User: How does a nanobody grip a site where hydrophobic strand residues lie among charged and polar helices and loops? The target is a DUF7668 domain-containing protein from Gammaproteobacteria.

Target: METNSVIKNREAELPIPSKWRSTIAKIVDALVAKDYVLRSVVPNSELRSPDVASQMRSYIEDYGEKLISLSEKCWDSSVYIWQGKDWLALVDLSTDKEEVSDLVMQLSISELEADFKFTVEMVYVP

Starting nanobody: QVQLQESGGGLVQAGGSLRLSCAASGSVSGMDLLTWYRQAPGKQREWVATMNRDGRIKYASSVEGRFTLSRDNAKNTVYLQMNSLKPEDTAVYYCNLLQGLTFYWGQGTQVTVSS

Structure prediction before any mutation:
């Protein structure tokens, strides 16, 4: 499967495209640093709304393990899918005790002119 | 494929209570993640509470202790019991359901809390 192409197919659950991975990793690294409001500038990324910061903090800090930067196994388990107007990405997060934890970050991705906009929707445990 | 219908909104005085319902119908195979959001006019959407498939619940700090989620699996319905209501709780309340990789939204129910 080609991870560099971004596919608009409502029926296809696919691995996160390579072109999104740098931005997604930067968002996760902000969360690792407990920057839940994303005060660190991550290009073309934002929270859906200000309350997302406290929502993510609640799930991440109550998990009982320390969030760390994404492992390669998280790229193998994470998926995206076209939703008709934008993409949904479900990114499995890594902790100090679990290479692939039960924590999931939900992103919406939409097209800008020649780039993508990343909107952080929530973190949850399924 | 799945339809969500919120109900139970209305007008209530501060300090009062309301119980909202989110009923899922259609091809319901399970409720993997159910979230209540609210949105007041001119404001951004606000997360209220989330229940996962195992029944674990988290609440926004603004509602914790006053709102309670519960689920009736036989009816595919989640309830939001809202006690000690405040004027700042006035909003349209929406439920959102994750099933598989698809998120479904209800149309919302209006809650108005008068002072």
């Amino acid at each position: 499967m080609e991870t560099n192409s971004v596919i608009k197919n409502r029926e296809a659950e696919l691995p996160i495209p390579s072109k999104w991975r740098s931005t997604i990793a930067k968002i996760v690294d902000a969360l690792v640093a407990k920057d839940y409001v994303l005060r660190s500038v991550v290009p073309n990324s934002e929270l859906r709304s200000p309350d997302v910061a406290s929502q993510m903090r609640s799930y991440i800090e109550d998990y009982g393990e320390k969030l760390i930067s994404l492992s390669e196994k998280c790229w193998d388990s994470s998926v995206y899918i076209w939703q008709g107007k934008d993409w949904l990405a479900l990114v499995d997060l890594s902790t100090d005790k679990e290479e692939v934890s039960d924590l999931v970050m939900q992103l919406s991705i939409s097209e800008l002119e020649a780039d993508f906009k990343f909107t952080v929707e929530m973190v949850y445990v399924p | 494929q799945v339809q969500l219908q919120e109900s139970g909104g209305g007008l209530v005085q501060a300090g009062g209570s309301l119980r909202l319902s989110c009923a899922a119908s259609g091809s319901v195979s399970g409720m993997d993640l159910l979230t209540w959001y609210r949105q007041a006019p001119g404001k951004q959407r606000e997360w209220v509470a989330t229940m996962n498939r195992d029944g674990r619940i988290k609440y926004a700090s603004s509602v914790e202790g006053r709102f309670t989620l519960s689920r009736d699996n036989a009816k595919n319905t989640v309830y939001l019991q809202m006690n000690s209501l405040k004027p700042e709780d006035t909003a349209v309340y929406y439920c959102n359901l994750l099933q598989g990789l698809t998120f479904y939204w209800g149309q919302g129910t209006q809650v108005t809390v008068s002072s």

Expert: It has to cover the nonpolar surface while giving buried polar groups partners to replace water. All structures and binding outcomes here are computed, not measured. Numbering runs sequentially along each chain, without an antibody scheme.

User: Binder Leu33 rests against target Met122 and Tyr124, and binder Leu101 against target Glu13 and Ile81. Does L33Y+L101Q qualify as an improvement?

Expert: It doesn't; predicted binding drops sharply. No reliable pose emerges. Extra bulk at 33 or polarity at 101 could be responsible.

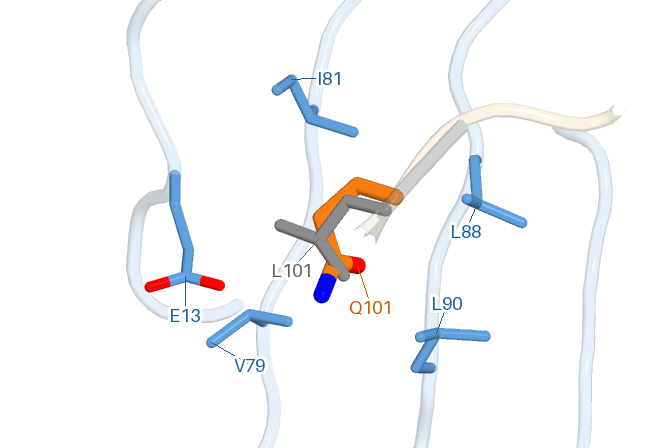
L101Q overlaid on the earlier pose, with the old side chain gray, the new orange, and target Glu13, Val79, Ile81, Leu88 and Leu90 blue. Here and below, any dashes link polar atoms that lie close in one sampled model; the text counts only contacts that most of the models share.

User: Binder Lys58 lies against target Ser58 and Tyr59 and forms a salt bridge with Asp62. Is K58Y+L101V worse than the baseline?

Expert: Yes, it is predicted to be far worse, with no dependable pose. Tyrosine cannot form that salt bridge, a plausible cause, though neither edit is isolated.

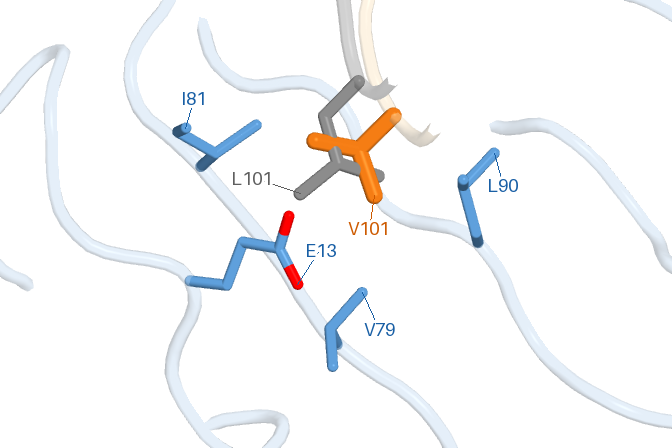
L101V beside target Glu13, Val79, Ile81 and Leu90.

User: Binder Thr102 has no steady contact. What happens with L101V+T102R?

Expert: Predicted binding increases, making this the baseline. Val101 keeps target Glu13 and Ile81 and adds a backbone hydrogen bond to Gln83, while Arg102 hydrogen-bonds to the backbone of target Arg10. Together they may anchor the binder's CDR3 loop.

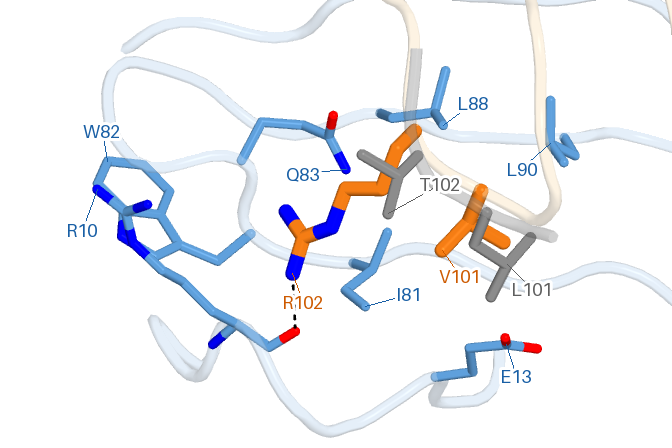
L101V+T102R near target Arg10, Glu13, Ile81 and Gln83.

User: Is L33F+R102F, replacing that arginine and the leucine beside target Met122, likely to hurt?

Expert: Yes, it likely hurts badly, and the predicted placement is uncertain. Crowding at 33 or losing arginine's hydrogen bond could explain it.

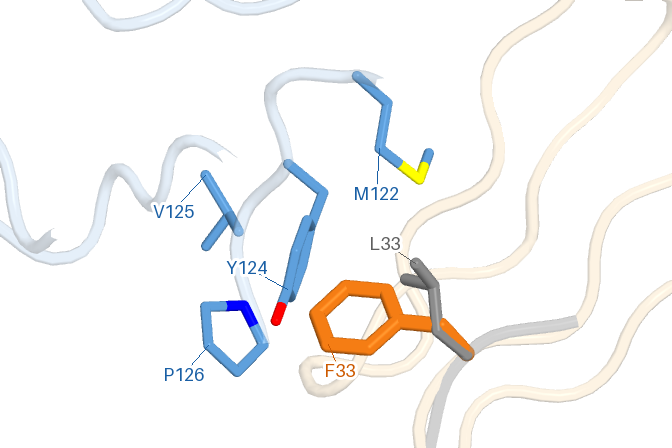
L33F overlaid on the earlier pose, near target Met122, Tyr124, Val125 and Pro126.

User: Binder Phe103 touches target Leu88 and Gln106. If R102I+F103S were made, would binding suffer?

Expert: No, it is expected to hold about steady, so the baseline stays. Ile102 loses target Arg10 and only grazes Gln83, with which Ser103 makes a backbone hydrogen bond. Binder Glu46 gains target Asp51, and binder Leu98 and Val101 gain target Leu90. Gains and losses may cancel.

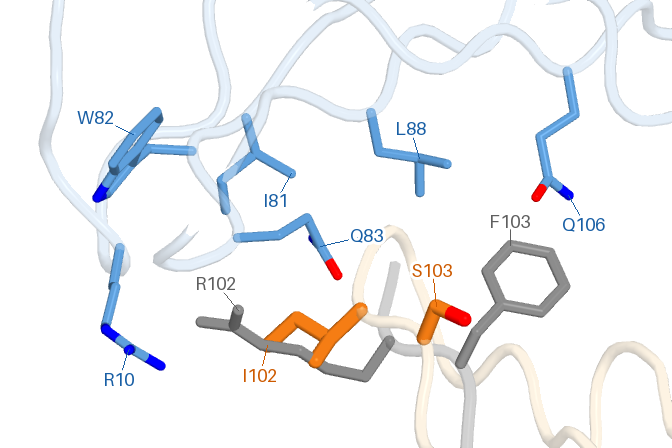
R102I+F103S near target Arg10, Gln83, Leu88 and Gln106.

User: In this baseline, binder Lys58 also hydrogen-bonds to target Ser58. Does K58R sacrifice binding strength?

Expert: Yes, predicted strength falls steeply. Arginine keeps target Tyr59 and the Asp62 salt bridge but loses Ser58. Charge alone seems insufficient; lysine's smaller tip may fit better.

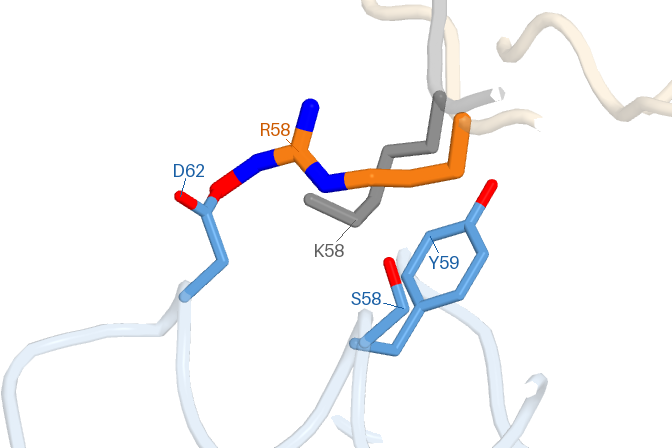
K58R beside target Ser58, Tyr59 and Asp62.

User: K58S+V101T replaces that lysine and the valine on target Glu13 and Ile81. Does it count as a gain?

Expert: It doesn't; computed binding is far weaker, and the pose shifts. Ser58 of the binder merely brushes the target helix, and binder Arg56 takes over the Asp62 bridge. Thr101 hydrogen-bonds to target Glu13 and trades Ile81 for Val79. Binder Trp47 and Asn52 lose hydrogen bonds to target Asp51 and Pro126, so the rearrangement probably costs more than it recovers.

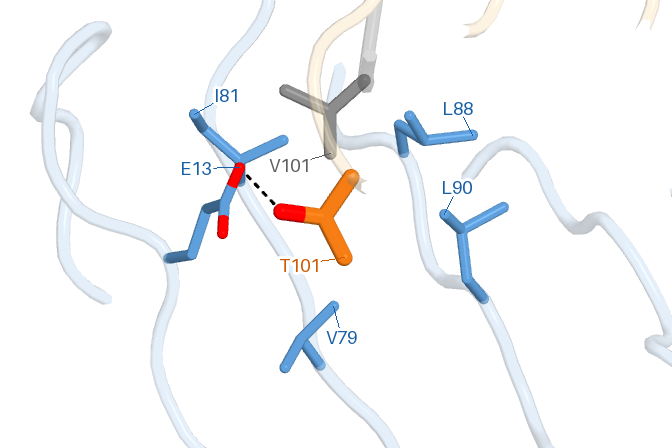
V101T beside target Glu13, Val79 and Ile81.

User: Is F103S alone, removing the ring from target Leu88 and Gln106, worse than the baseline?

Expert: No, it is predicted to be better and is carried forward. Ser103 only skims target Gln83 and Leu88, while binder Glu46 gains target Asp51; these contacts don't clearly explain the improvement. Since R102I+F103S is merely neutral, arginine appears preferable to isoleucine at 102.

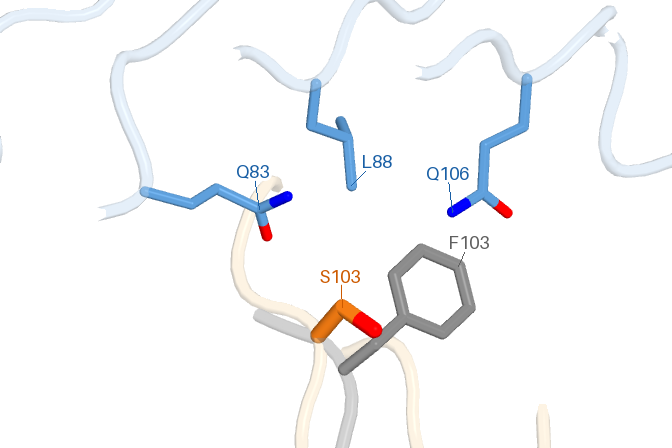
F103S beside target Gln83, Leu88 and Gln106.

User: Binder Leu98 touches target Tyr124, and binder Val101 now touches target Glu13, Ile81 and Leu90. What does L98V+V101M do?

Expert: Modelled binding decreases greatly. Met101 reaches further, adding target Val79 and Tyr80, but Val98 scarcely meets Tyr124. Lost packing at 98 may be the cost, or methionine may fit poorly despite its reach.

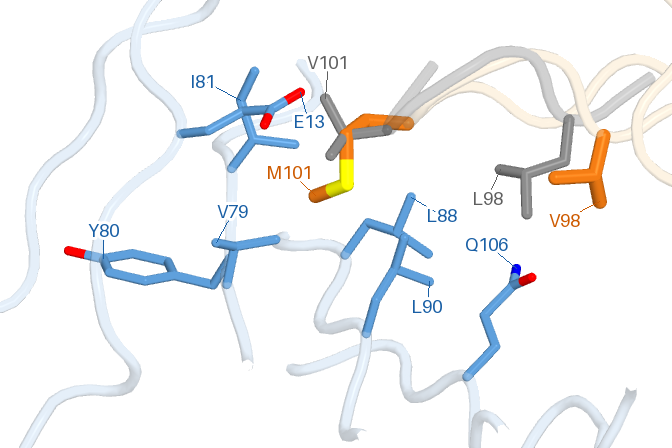
L98V+V101M near target Glu13, Val79, Tyr80, Ile81, Leu90 and Gln106.

User: Binder Thr50 grazes target Tyr59 and Met122, and binder Arg102 now also forms a salt bridge with target Glu11. Is T50N+R102G likely to hurt?

Expert: Yes, the predicted loss is large. Asn50 hydrogen-bonds to target Tyr59, but Gly102 holds neither Arg10 nor Glu11, and binder Arg45 loses its bridge to target Glu121. The missing charge pairs probably outweigh the gains.

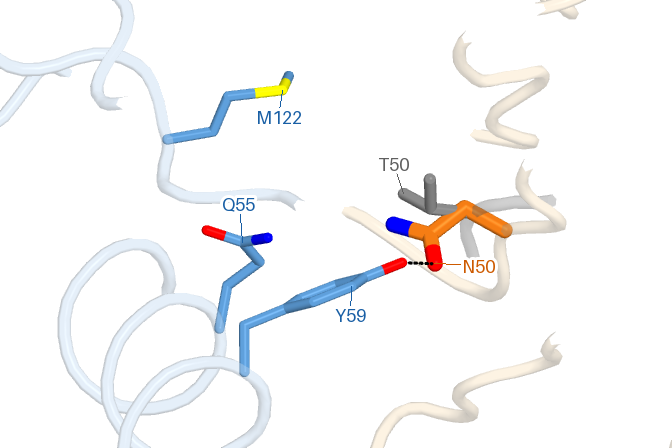
T50N beside target Gln55, Tyr59 and Met122.

User: Binder Arg56 has no stable partner in the baseline. With R56T+R102G, would binding suffer?

Expert: Yes, predicted binding suffers heavily, with no trustworthy pose. Glycine again removes the side chain holding target Arg10 and Glu11 and may loosen CDR3, though R56T could contribute.

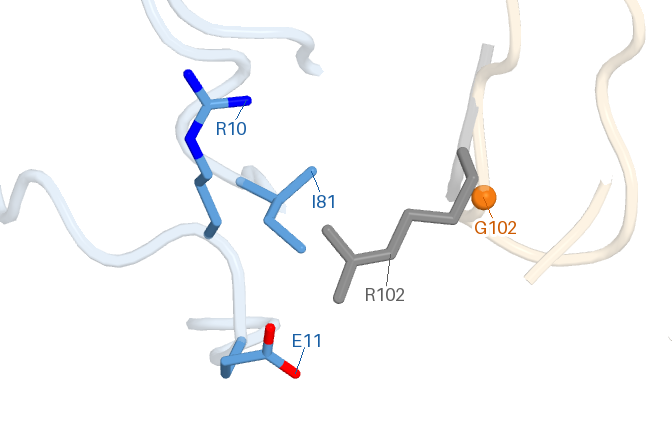
R102G near target Arg10, Glu11 and Ile81.

User: K58S+S103H replaces the lysine paired with target Asp62 and the serine skimming target Gln83. Does it sacrifice strength?

Expert: Yes, much of the predicted strength goes, and the pose is unresolved. Serine is too short and uncharged to replace lysine, a likely cause; histidine's share is unknown.

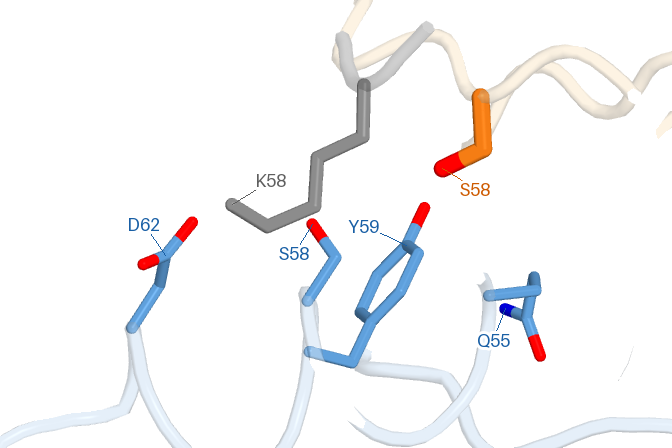
K58S beside target Gln55, Ser58, Tyr59 and Asp62.

User: Binder Asp32 makes no lasting target contact. Does D32Q qualify as an improvement?

Expert: It doesn't; predicted binding falls sharply. Gln32 also lacks a partner, while binder Asn52 gives up packing against target Pro126 and hydrogen-bonds to Tyr59. Direct contacts don't explain the loss; loop shape or overall charge may matter.

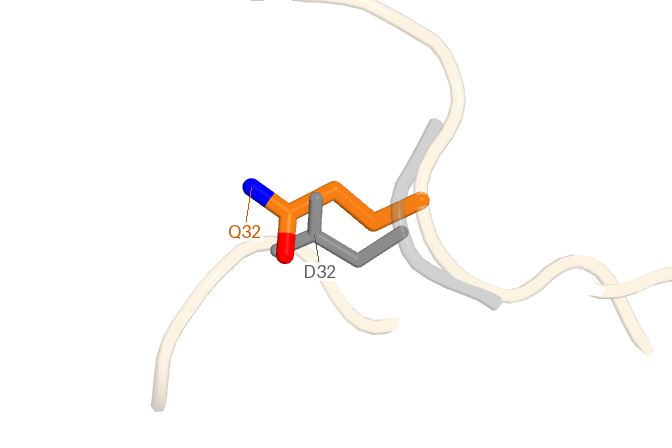
D32Q, with no target residue close enough to draw.

User: Is L33V+R102T worse than the baseline? It changes the partners of target Met122 and Tyr124, and of target Arg10 and Glu11.

Expert: Yes, far worse in the prediction. Val33 keeps target Tyr124 but loses Met122, Thr102 holds nothing steadily, and binder Asn52 again trades packing on target Pro126 for Tyr59. Both replacements may be too short, and threonine also lacks the charge.

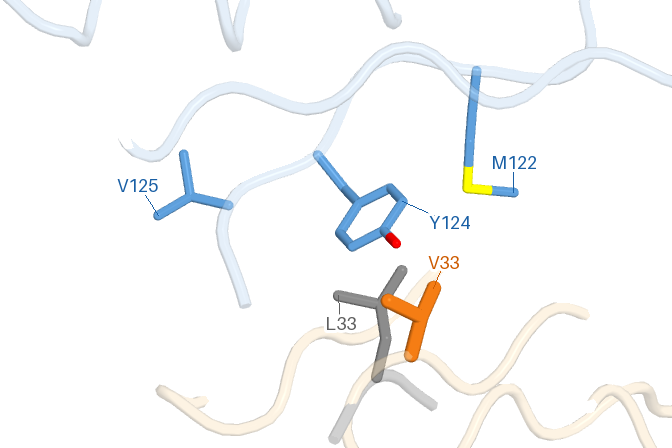
L33V beside target Met122, Tyr124 and Val125.

User: Binder Gly100 lightly touches target Leu90, and binder Lys58 still pairs with target Asp62. What happens with K58Y+G100T?

Expert: Computed binding decreases steeply, without a convincing pose. Losing lysine is again a suspect, though threonine might also disturb a turn that glycine permits.

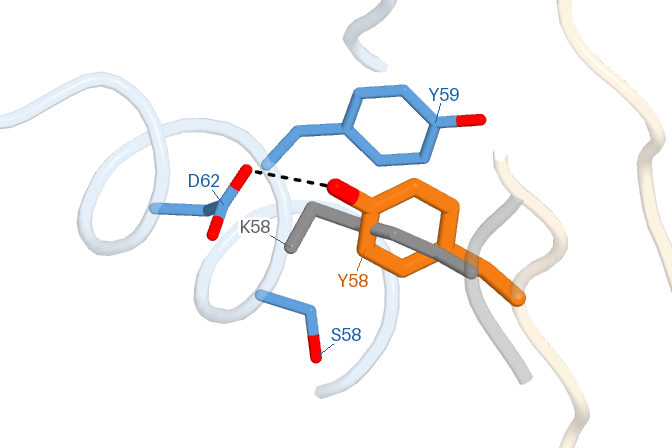
K58Y beside target Ser58, Tyr59 and Asp62.

User: Binder Ile57 has no regular contact, and binder Ser103 skims target Gln83 and Leu88. Is I57T+S103Y likely to hurt?

Expert: No, it is predicted to help, and both edits are kept. Tyr103 lies against target Gln83 and hydrogen-bonds to Asp86, while binder Val101 regains its backbone bond to target Gln83. Tyrosine offers a hydroxyl that phenylalanine lacks and a reach that serine lacks, which may explain the gain. Thr57 has no steady contact, but an indirect contribution remains possible.

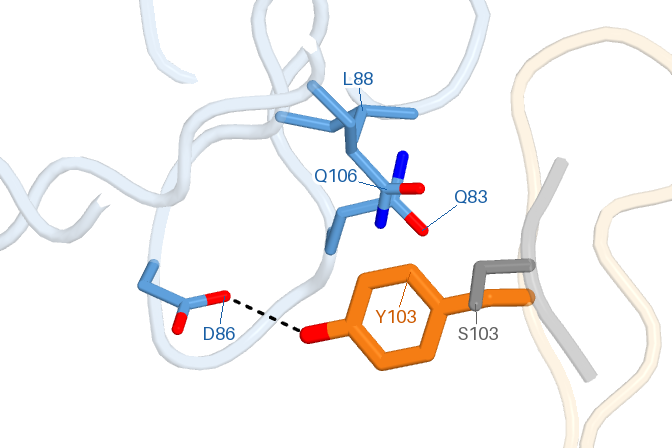
S103Y beside target Gln83, Asp86, Leu88 and Gln106.

User: Which design is best overall?

Expert: The one carrying I57T+L101V+T102R+F103Y relative to the start. It is predicted to bind far better, with a confidently modelled interface.

Final nanobody: QVQLQESGGGLVQAGGSLRLSCAASGSVSGMDLLTWYRQAPGKQREWVATMNRDGRTKYASSVEGRFTLSRDNAKNTVYLQMNSLKPEDTAVYYCNLLQGVRYYWGQGTQVTVSS

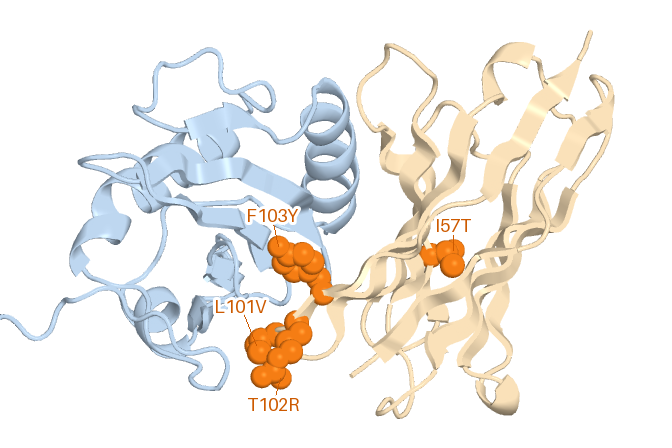
The final complex, with the target pale blue, the binder pale orange and the changed side chains as orange spheres.

User: What does this target want from a binder?

Expert: The predictions favor moderately sized aliphatic side chains over the strands: binder Leu33 on target Met122 and Tyr124, binder Leu98 on Tyr124, and binder Val101 on target Ile81. Around them, they favor long polar side chains that reach acids: binder Lys58, Arg102 and Tyr103 meet target Asp62, Glu11 and Asp86, respectively. Binder framework residues Gln44 to Trp47 hold the target stretch around Pro50 and Asp51, with binder Arg45 bridging to target Glu121, and binder Asn52 bonds to the target backbone at Val125 and Pro126.

On the binder, they argue against replacing Lys58, even with arginine, against giving up Arg102, and against assuming that a residue without contacts, such as Asp32, is free to change. Resizing Leu33 or shortening Leu98 also looks unfavorable, though that evidence comes only from paired edits.